Fitting a nanobody to the acidic helices of an Hpt domain

A surface that sets carboxylates beside leucines poses a chemical problem: a partner must cover the hydrocarbon without stripping the nearby acids of water and leaving them unpaired. Such a site lies on the helices of an Hpt domain-containing protein from a Calditrichota bacterium, the target here. All structures and binding effects described below were computed, and none was observed experimentally.

The target sequence was: MGEVLNREELMARVDNDLELLGELIELYREDAPELLEQVRKAIEEHHGPNLKHYAHTLKGAVGNFCAQRAYELAYKLEKAGAENDFSTAAQDYQALVEELQRVEQALDGLASECAAGSSV

The starting nanobody, numbered sequentially rather than by an antibody scheme, was: QVQLVESGGGLVQAGGSLRLSCAASGSIFSMKSMGWYRQAPGKQREVVATSTRKGSAKYADSVKGRFTISRDNDKNTVDLQMNNLKPEDTADYYCRALILYSDDGYQAYWGQGTQVTVSS

Predicted complex (target, then binder):
């Protein structure tokens, strides 16, 4: 229903600096796989503190890109970790994986715009 | 919290070399990218070189082959070796760190800058 990324808010957050945006995208791509794997492991092990920690960090990372649905899913997993309530964690993790795939596709589009010099 | 201190700037003749150094204080585990930017009089600030914690380095086209970024995670420093300097390299040079905080996502921290002047 809404955008995968709120593009207007994102561009305002980076002050329309396409070089910074491109750098953040690359940094996110380095960080996200490990963060997501740590979330998966915490759920498998029923490790509340780790689930809280890694989901919180992933929430912050996707929040930089104004990815509201990914943010909300990461937040739900963070709360699950804080409460030691894993009853929906596997389902929420799968939904997060799917949403992060959509985030990656949206970031690919933005990265291509930065490389092509066709901003605006 | 995070403080970045640049050094190594100065006046140099064209064809010469300088080595800039940036020492960072604060949490080294959170410093996901460090790099150098520059701003010449009357121009917008531009990226010169960046290095991720995993060692991925990127350079502006105008400095490739002449500048080398290196990062020492033990000393928490990032250096820029600038060779074959040209008058168009004259600028204020800024160190910048990108830090991933669990609470706040990616945040940028800047040094105060060091002046490089390349005379013909």
């Amino acid at each position: 229903m809404g955008e995968v990324l709120n593009r207007e808010e994102l561009m305002a957050r980076v002050d329309n600096d396409l070089e910074l945006l491109g750098e953040l995208i690359e940094l996110y791509r380095e960080d996200a796989p490990e963060l997501l794997e740590q979330v998966r492991k915490a759920i498998e092990e029923h490790h509340g503190p780790n689930l809280k920690h890694y989901a919180h960090t992933l929430k912050g990372a996707v929040g930089n890109f104004c990815a509201q649905r990914a943010y909300e899913l990461a937040y739900k997993l963070e709360k699950a970790g804080a409460e030691n309530d894993f009853s929906t964690a596997a389902q929420d993790y799968q939904a997060l994986v799917e949403e992060l795939q959509r985030v990656e596709q949206a970031l690919d589009g933005l990265a291509s715009e930065c490389a092509a010099g066709s901003s605006v | 919290q995070v403080q970045l201190v640049e050094s190594g700037g100065g006046l140099v003749q064209a064809g010469g070399s300088l080595r800039l150094s940036c020492a960072a204080s604060g949490s080294i585990f959170s410093m996901k990218s460090m790099g150098w930017y520059r701003q010449a009089p009357g121009k917008q600030r531009e990226v010169v070189a960046t290095s991720t914690r995993k060692g991925s380095a990127k350079y502006a086209d105008s400095v490739k082959g002449r500048f080398t970024i290196s990062r020492d995670n033990d000393k928490n420093t990032v250096d820029l070796q600038m060779n074959n300097l040209k008058p168009e390299d004259t600028a204020d040079y800024y160190c910048r760190a990108l830090i991933l905080y669990s609470d706040d996502g990616y945040q940028a921290y800047w040094g105060q800058g060091t002046q490089v002047t390349v005379s013909s």

At each step, a script made one or more swaps in the parent, the best design up to that point. Swaps always refer to the binder.

The first step combined K32E, S56A, R96Y and L100N. Lys32 in CDR1 had rested against the target's Leu27 and Asp31, and Ser56 in CDR2 had grazed Glu30. In CDR3, Arg96 had paired with the target's Glu23, and Leu100 had lain on Ala61. Relative to the parent, the variant was predicted to be a poorer binder. It had no reliable pose, but removing positive charges and adding an acid plausibly suited this acidic face badly.

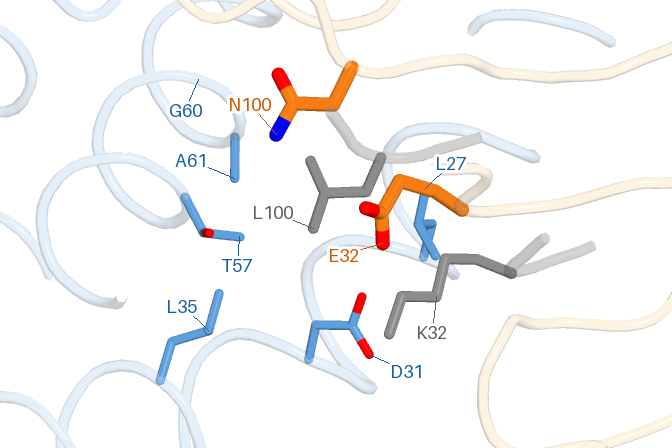
K32E and L100N are shown with target Leu27, Asp31, Thr57 and Ala61, with old side chains gray, new ones orange and target residues blue. Only one of the repeated predictions is pictured each time, with dashes for its possible hydrogen bonds; the text goes by what most predictions agree on, which may be fewer bonds.

The second step made S56R, L98I, I99L and S102P. Ser56 had skimmed the target's Glu30, while in CDR3 Leu98 had covered Leu20, Glu23 and Leu27, Ser102 had met His56, and Ile99 had lacked a stable partner. The model suggested that affinity was higher than before, and the variant became the parent. Arg56 formed a salt bridge to the target's Glu26, Ile98 lay against Glu23, Leu24 and Leu27, and Pro102 added a backbone hydrogen bond to His56. Charge pairing and a stiffer loop may both have helped.

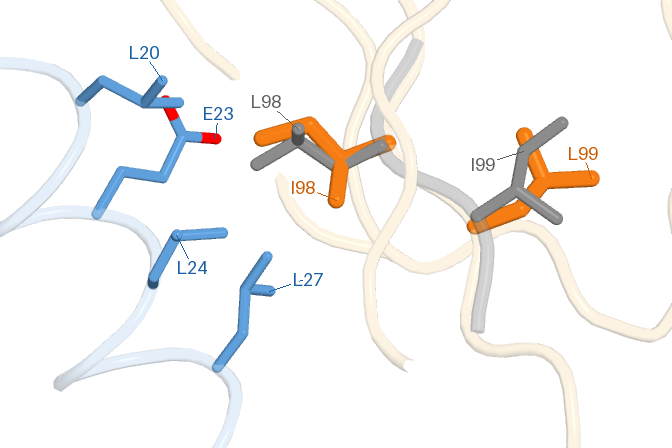
L98I and I99L are shown with target Leu20, Glu23, Leu24 and Leu27.

Next came K32R, R56Y, L100I and G105I. Lys32 and Arg56 had paired with the target's Asp31 and Glu26, respectively; Leu100 had covered Thr57 and Ala61, and Gly105 in CDR3 had brushed Gly60, Ala61 and Asn64. Together, the swaps were predicted to be highly detrimental to binding. No dependable pose emerged, leaving a lost charge and a crowded CDR3 as possible causes.

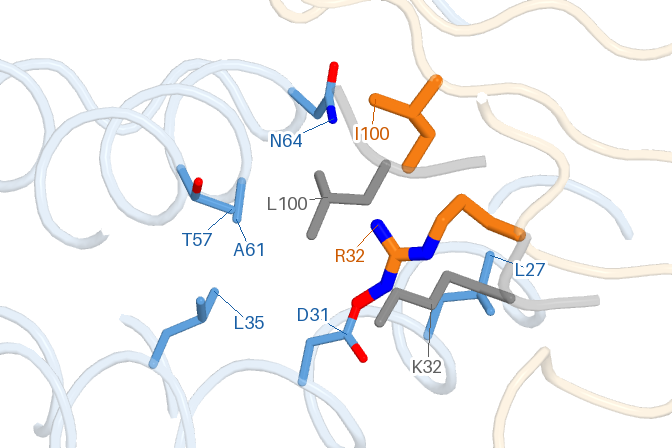
K32R and L100I are shown with target Leu27, Asp31, Thr57 and Ala61.

In the fourth step, T52S removed a methyl group from a CDR2 residue that had pressed against the target's Leu27 and Glu30. Predicted affinity rose sharply, and the swap was carried forward. Ser52 hydrogen-bonded to the target's Glu30, while the binder's Tyr37 and Arg96 engaged Glu19, the arginine leaving Glu23. The smaller side chain may have let the nanobody settle more comfortably along the helix.

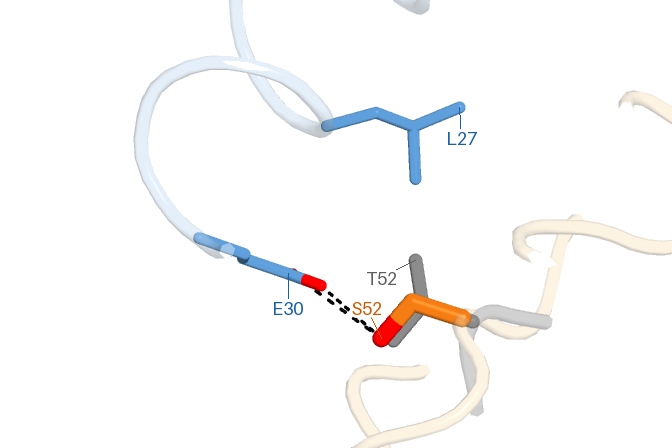
T52S is shown with target Leu27 and Glu30.

Y106L then replaced a CDR3 tyrosine that had lain among the target's Leu24, Leu27, Tyr28, Ala61 and Asn64, hydrogen-bonding to Asp31 and the Tyr28 backbone, and through its own backbone to Asn64. This made the nanobody a much poorer binder in the prediction. Leu106 lay instead against the target's Val14, Leu20 and Leu24, without those hydrogen bonds. Hydrophobicity alone apparently could not replace a ring tipped with a hydroxyl.

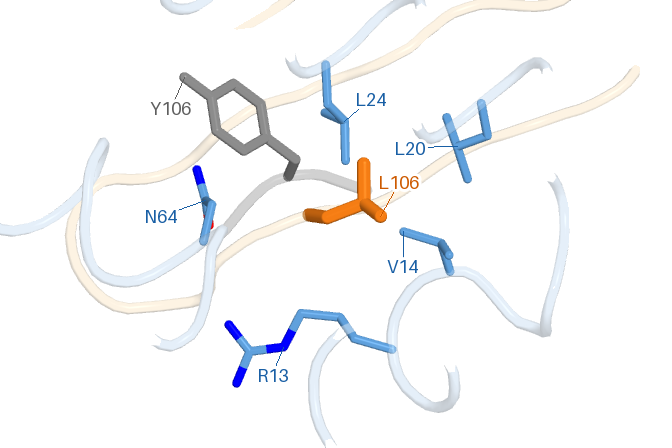
Y106L is shown with target Val14, Leu20, Leu24 and Asn64, the old binder laid onto the new pose.

The sixth step paired P102A with G105K. Pro102 had rested on the target's His56, and Gly105 had lightly touched Gly60, Ala61 and Asn64. Modelled affinity ended far lower than before. Ala102 found no lasting partner, Lys105 only grazed the target's Asn64, and the binder's Leu100 left Thr57 and Ala61. Proline and glycine both have unusual backbone preferences, so either swap could have reshaped the loop.

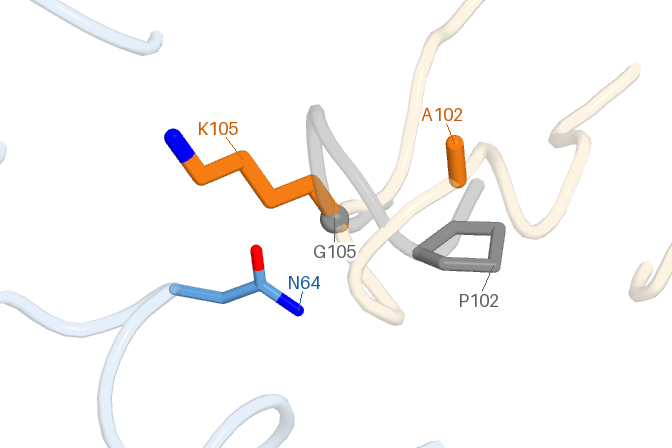
P102A and G105K are shown with target Asn64, the old binder laid onto the new pose.

The seventh step introduced S30T in CDR1 and Y101S, D104E and Q107K in CDR3. Of the old residues, only Asp104 had reached the target, glancing off Asn64. The set was predicted to be beneficial for binding and entered the parent. The new side chains remained similarly peripheral, but the binder's Arg53 gained a salt bridge to Glu34, and Pro102 regained its backbone bond to His56. Any benefit was probably indirect.

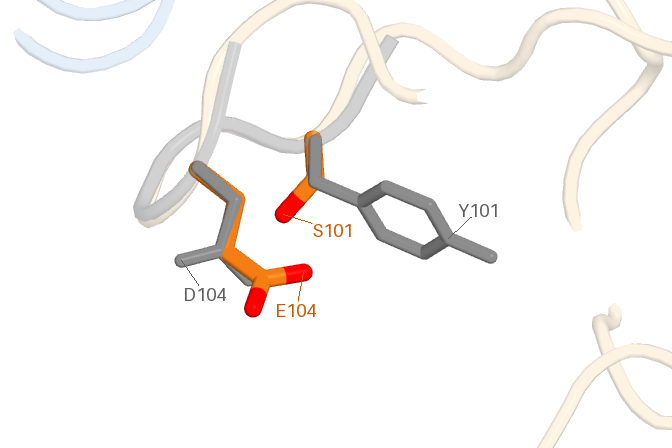
D104E and Y101S are shown, with no target residue near enough to draw.

The nanobody was next modified through I28S, at a CDR1 position without lasting target contact. Its computed affinity held roughly steady, and the parent was retained. Ser28 likewise stayed off the target. The binder's Arg56 lost its links to Glu23 and Glu26, which suggested that those particular pairings were not essential.

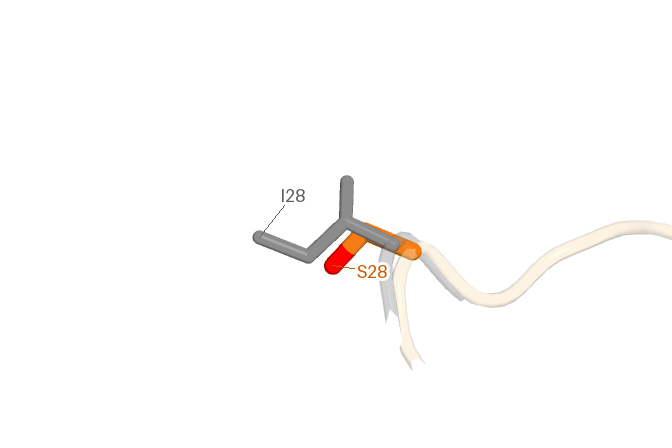
I28S is shown, with no target residue near enough to draw.

The ninth step made L100I alone, where leucine had covered the target's Thr57 and Ala61. Relative to the parent, the result was a far poorer predicted binder. Ile100 kept Thr57 but lost Ala61, and the binder's Arg53 and Lys54 both parted from Glu34. Since the two side chains are isomers, shape was the likely cause, with branching next to the backbone fitting this spot less well.

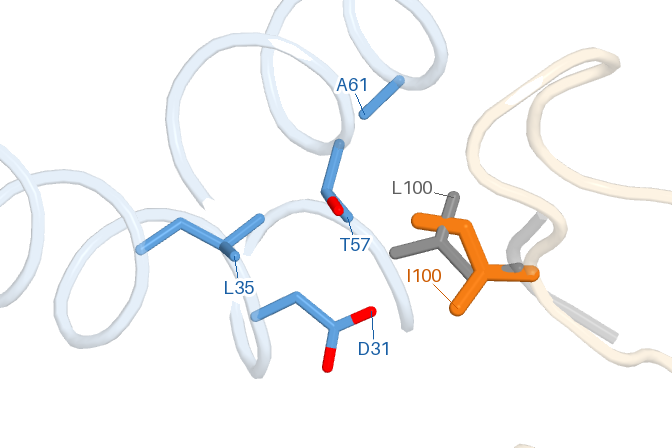
L100I is shown with target Asp31, Leu35, Thr57 and Ala61.

I98K followed, replacing an isoleucine that had sat on the target's Leu24 and Leu27. The model suggested that affinity was left far lower, and it could not place the nanobody with confidence. Despite the acids nearby, a lysine here would probably have had to bury its charge against leucines.

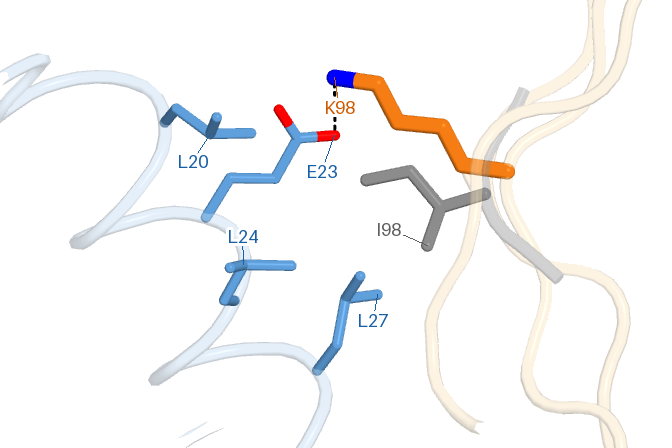
I98K is shown with target Leu20, Glu23, Leu24 and Leu27.

The eleventh step, G105P, altered the glycine that skimmed the target's Gly60, Ala61 and Asn64. It was predicted to be strongly detrimental. Pro105 did pack against the target's Gly60, but the binder's Tyr37 and Ser52 lost their hydrogen bonds to Glu19 and Glu30. Filling this space, or constraining the backbone, seemed to shift the whole interface.

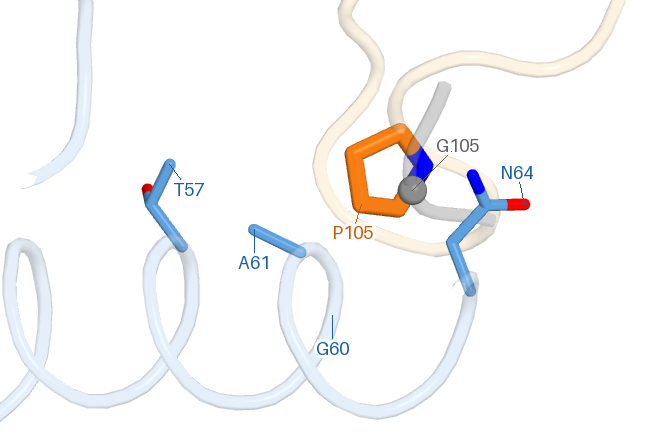
G105P is shown with target Thr57, Gly60, Ala61 and Asn64.

The twelfth step combined K32N, S52T, K54G and A108V. Lys32 had touched the target's Leu27 and paired with Asp31, Ser52 had bonded to Glu30, and Lys54 in CDR2 had held Glu34 and the Glu30 backbone; Ala108 in CDR3 had been free. Predicted affinity fell. Asn32 hydrogen-bonded to the target's Asp31, Thr52 bonded to Glu30 and returned to Leu27, and Val108 reached Leu20, but Gly54 made no stable contact. Undoing T52S and losing the links to Glu34 were both plausible costs.

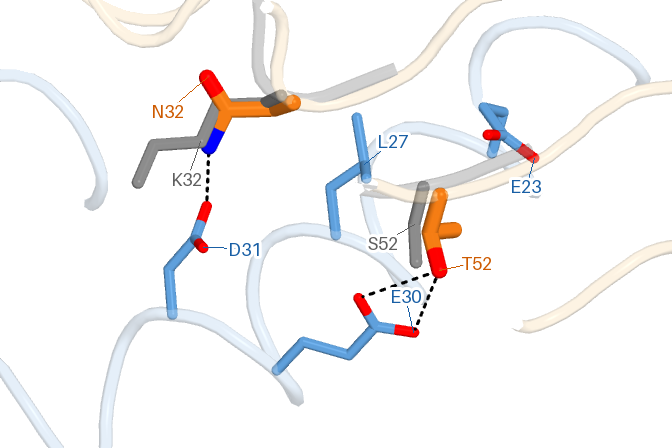
K32N and S52T are shown with target Glu23, Leu27, Glu30 and Asp31.

K32Y, S52W, I98W and Y106S came next. Lys32, Ile98 and Tyr106 had all converged on the target's Leu27, with Ser52 bonded to nearby Glu30. The variant was predicted to be a much poorer binder and had no trustworthy pose. The added rings may have crowded the helix, while serine could hardly have filled the tyrosine's place.

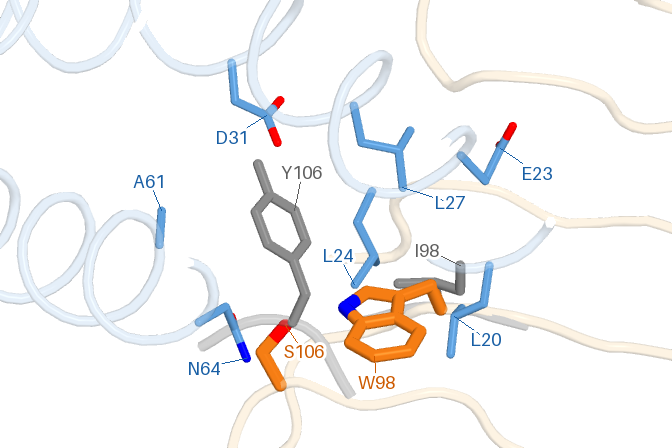
Y106S and I98W are shown with target Leu24, Leu27, Asp31 and Asn64, the variant laid onto the earlier design's pose.

The fourteenth step was G105D, again at the glycine beside the target's Gly60, Ala61 and Asn64. The model put affinity far lower than before. Asp105 formed a salt bridge to the target's Arg13, but the binder's Leu100 lost Thr57 and its Arg53 lost Glu34. As with proline, a local gain seemed to come at the expense of the wider fit.

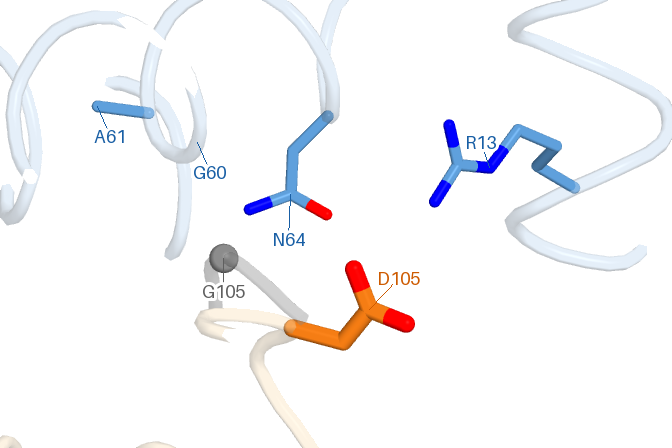
G105D is shown with target Arg13, Gly60, Ala61 and Asn64.

The fifteenth step made S52Y, K54R, L100M and Y106F. Ser52 and Lys54 had held the target's Glu30 and Glu34, Leu100 had covered Thr57 and Ala61, and Tyr106 had bonded to Asp31 and the backbone of Leu27 and Tyr28. The combination was predicted to be very detrimental. Tyr52 bonded to the target's Glu26 instead, Arg54 merely lay against Glu30, and Met100 kept only Ala61. Phe106 preserved most of the ring's packing but lost those hydrogen bonds, although its share of the cost could not be separated.

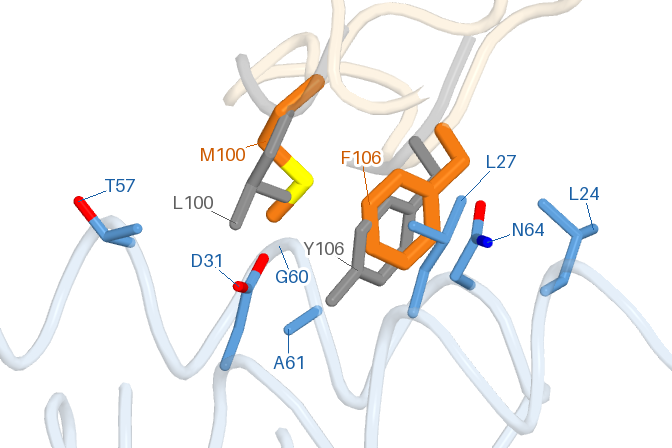
Y106F and L100M are shown with target Leu24, Leu27, Asp31, Thr57 and Ala61.

The parent was then modified through S33V, S52H, P102T and A108S. Ser33 in CDR1 had bonded to the target's Glu23 and touched Leu27, Ser52 had bonded to Glu30, Pro102 had bonded to His56 while packing on it and Thr57, and Ala108 had been free. Computed affinity fell steeply. His52 and Thr102 kept their hydrogen bonds and Ser108 grazed the target's Leu20, but Val33 could not bond to Glu23 and the proline's packing vanished. Either loss, or the bulk of histidine, may have been responsible.

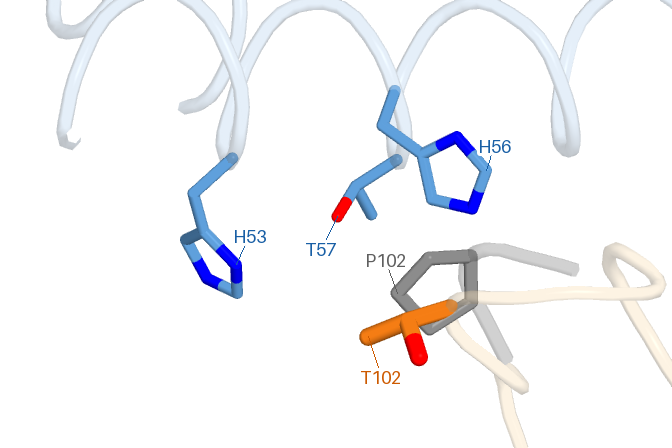
P102T is shown with target His53, His56 and Thr57.

The seventeenth step joined F29V and K32N in CDR1. Phe29 had made no lasting target contact, whereas Lys32 had lain on the target's Leu27 and paired with Asp31. These swaps made a better predicted binder, which became the parent. Val29 stayed off the target, and Asn32 kept Leu27 while hydrogen-bonding to Asp31. A neutral donor thus appeared sufficient, but K32N had also been in the weaker twelfth variant, and the contacts did not explain the gain.

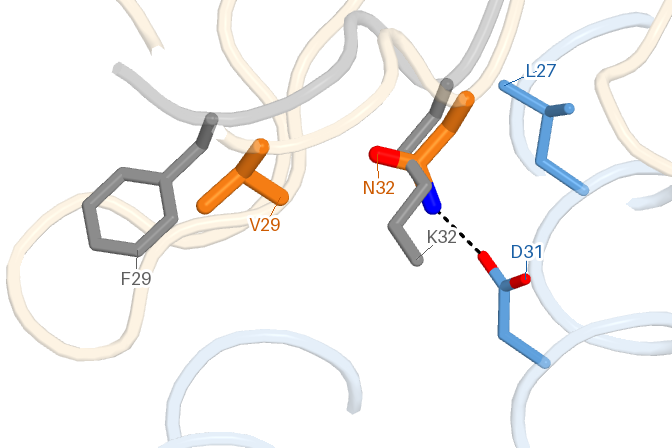
K32N and F29V are shown with target Leu27 and Asp31.

T50H, P102S, D103N and G105S followed. Thr50 in CDR2 had brushed the target's Glu19 and Glu23, Pro102 and Asp103 had both bonded to His56, and Gly105 had skirted Gly60, Ala61 and Asn64. The model suggested much lower affinity and offered no reliable pose. Disturbing the CDR3 turn was one possible cause, consistent with earlier swaps of its glycine.

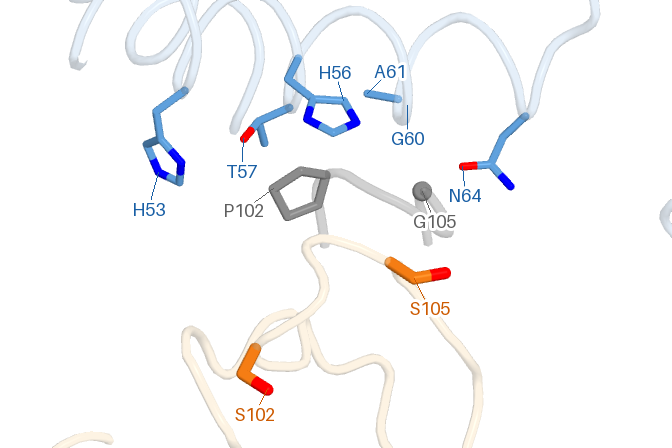
P102S and G105S are shown with target His56, Thr57, Gly60 and Asn64, the variant laid onto the earlier design's pose.

The nineteenth step paired N32H with R96L. Asn32 had touched the target's Leu27 and bonded to Asp31, and Arg96 had formed a salt bridge to Glu19. The pair was predicted to be detrimental. His32 kept only the target's Leu27, Leu96 made no stable contact, and the binder's Tyr37 lost its bond to Glu19. Leaving these acids without their partners probably accounted for the decline.

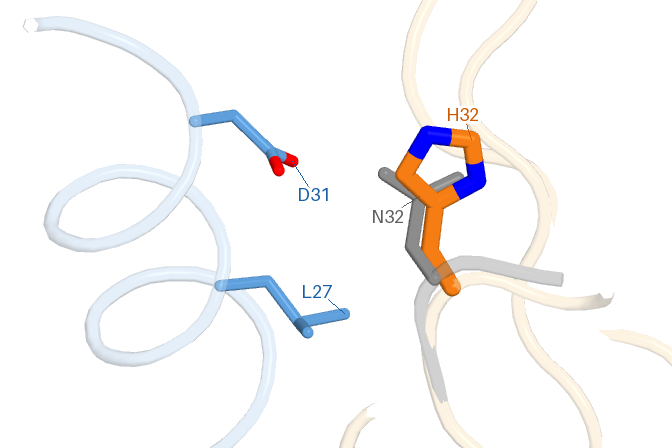
N32H is shown with target Leu27 and Asp31.

The best design was therefore that of the seventeenth step, carrying F29V, S30T, K32N, T52S, S56R, L98I, I99L, Y101S, S102P, D104E and Q107K. It had a confidently modelled interface and was predicted to bind far better than the starting nanobody.

Its sequence was: QVQLVESGGGLVQAGGSLRLSCAASGSIVTMNSMGWYRQAPGKQREVVATSSRKGRAKYADSVKGRFTISRDNDKNTVDLQMNNLKPEDTADYYCRAILLSPDEGYKAYWGQGTQVTVSS

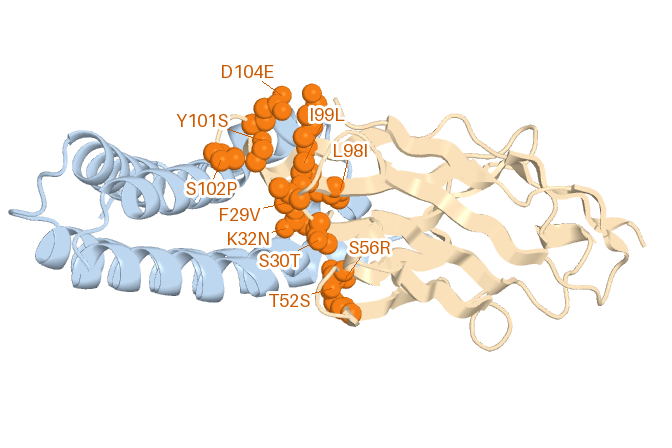
The whole final complex is shown with the target pale blue, the binder pale orange and side chains that differ from the start as orange spheres.

Against this target, the predictions favored a closely fitted CDR3 core. The binder's Ile98 supplied hydrocarbon for Leu24 and Leu27, its Leu100 fitted Thr57 and Ala61, and its Tyr106 combined ring packing with hydrogen bonds to Asp31 and the helix backbone. The binder's Pro102 and Asp103 held His56, while position 105 was best left as glycine.

Around that core, the predictions favored donors and cations facing the target's acids: Ser33 for Glu23, Asn32 for Asp31, a small Ser52 for Glu30, Tyr37 and Arg96 for Glu19, and Arg53, Lys54 and Arg56 along the stretch from Glu23 to Glu34. The clearest things to avoid were lysine at binder position 98, isoleucine at 100, a side chain at 105 and loss of the ring at 106. Bulky residues at 52 also appeared only in weaker variants, though always alongside other swaps.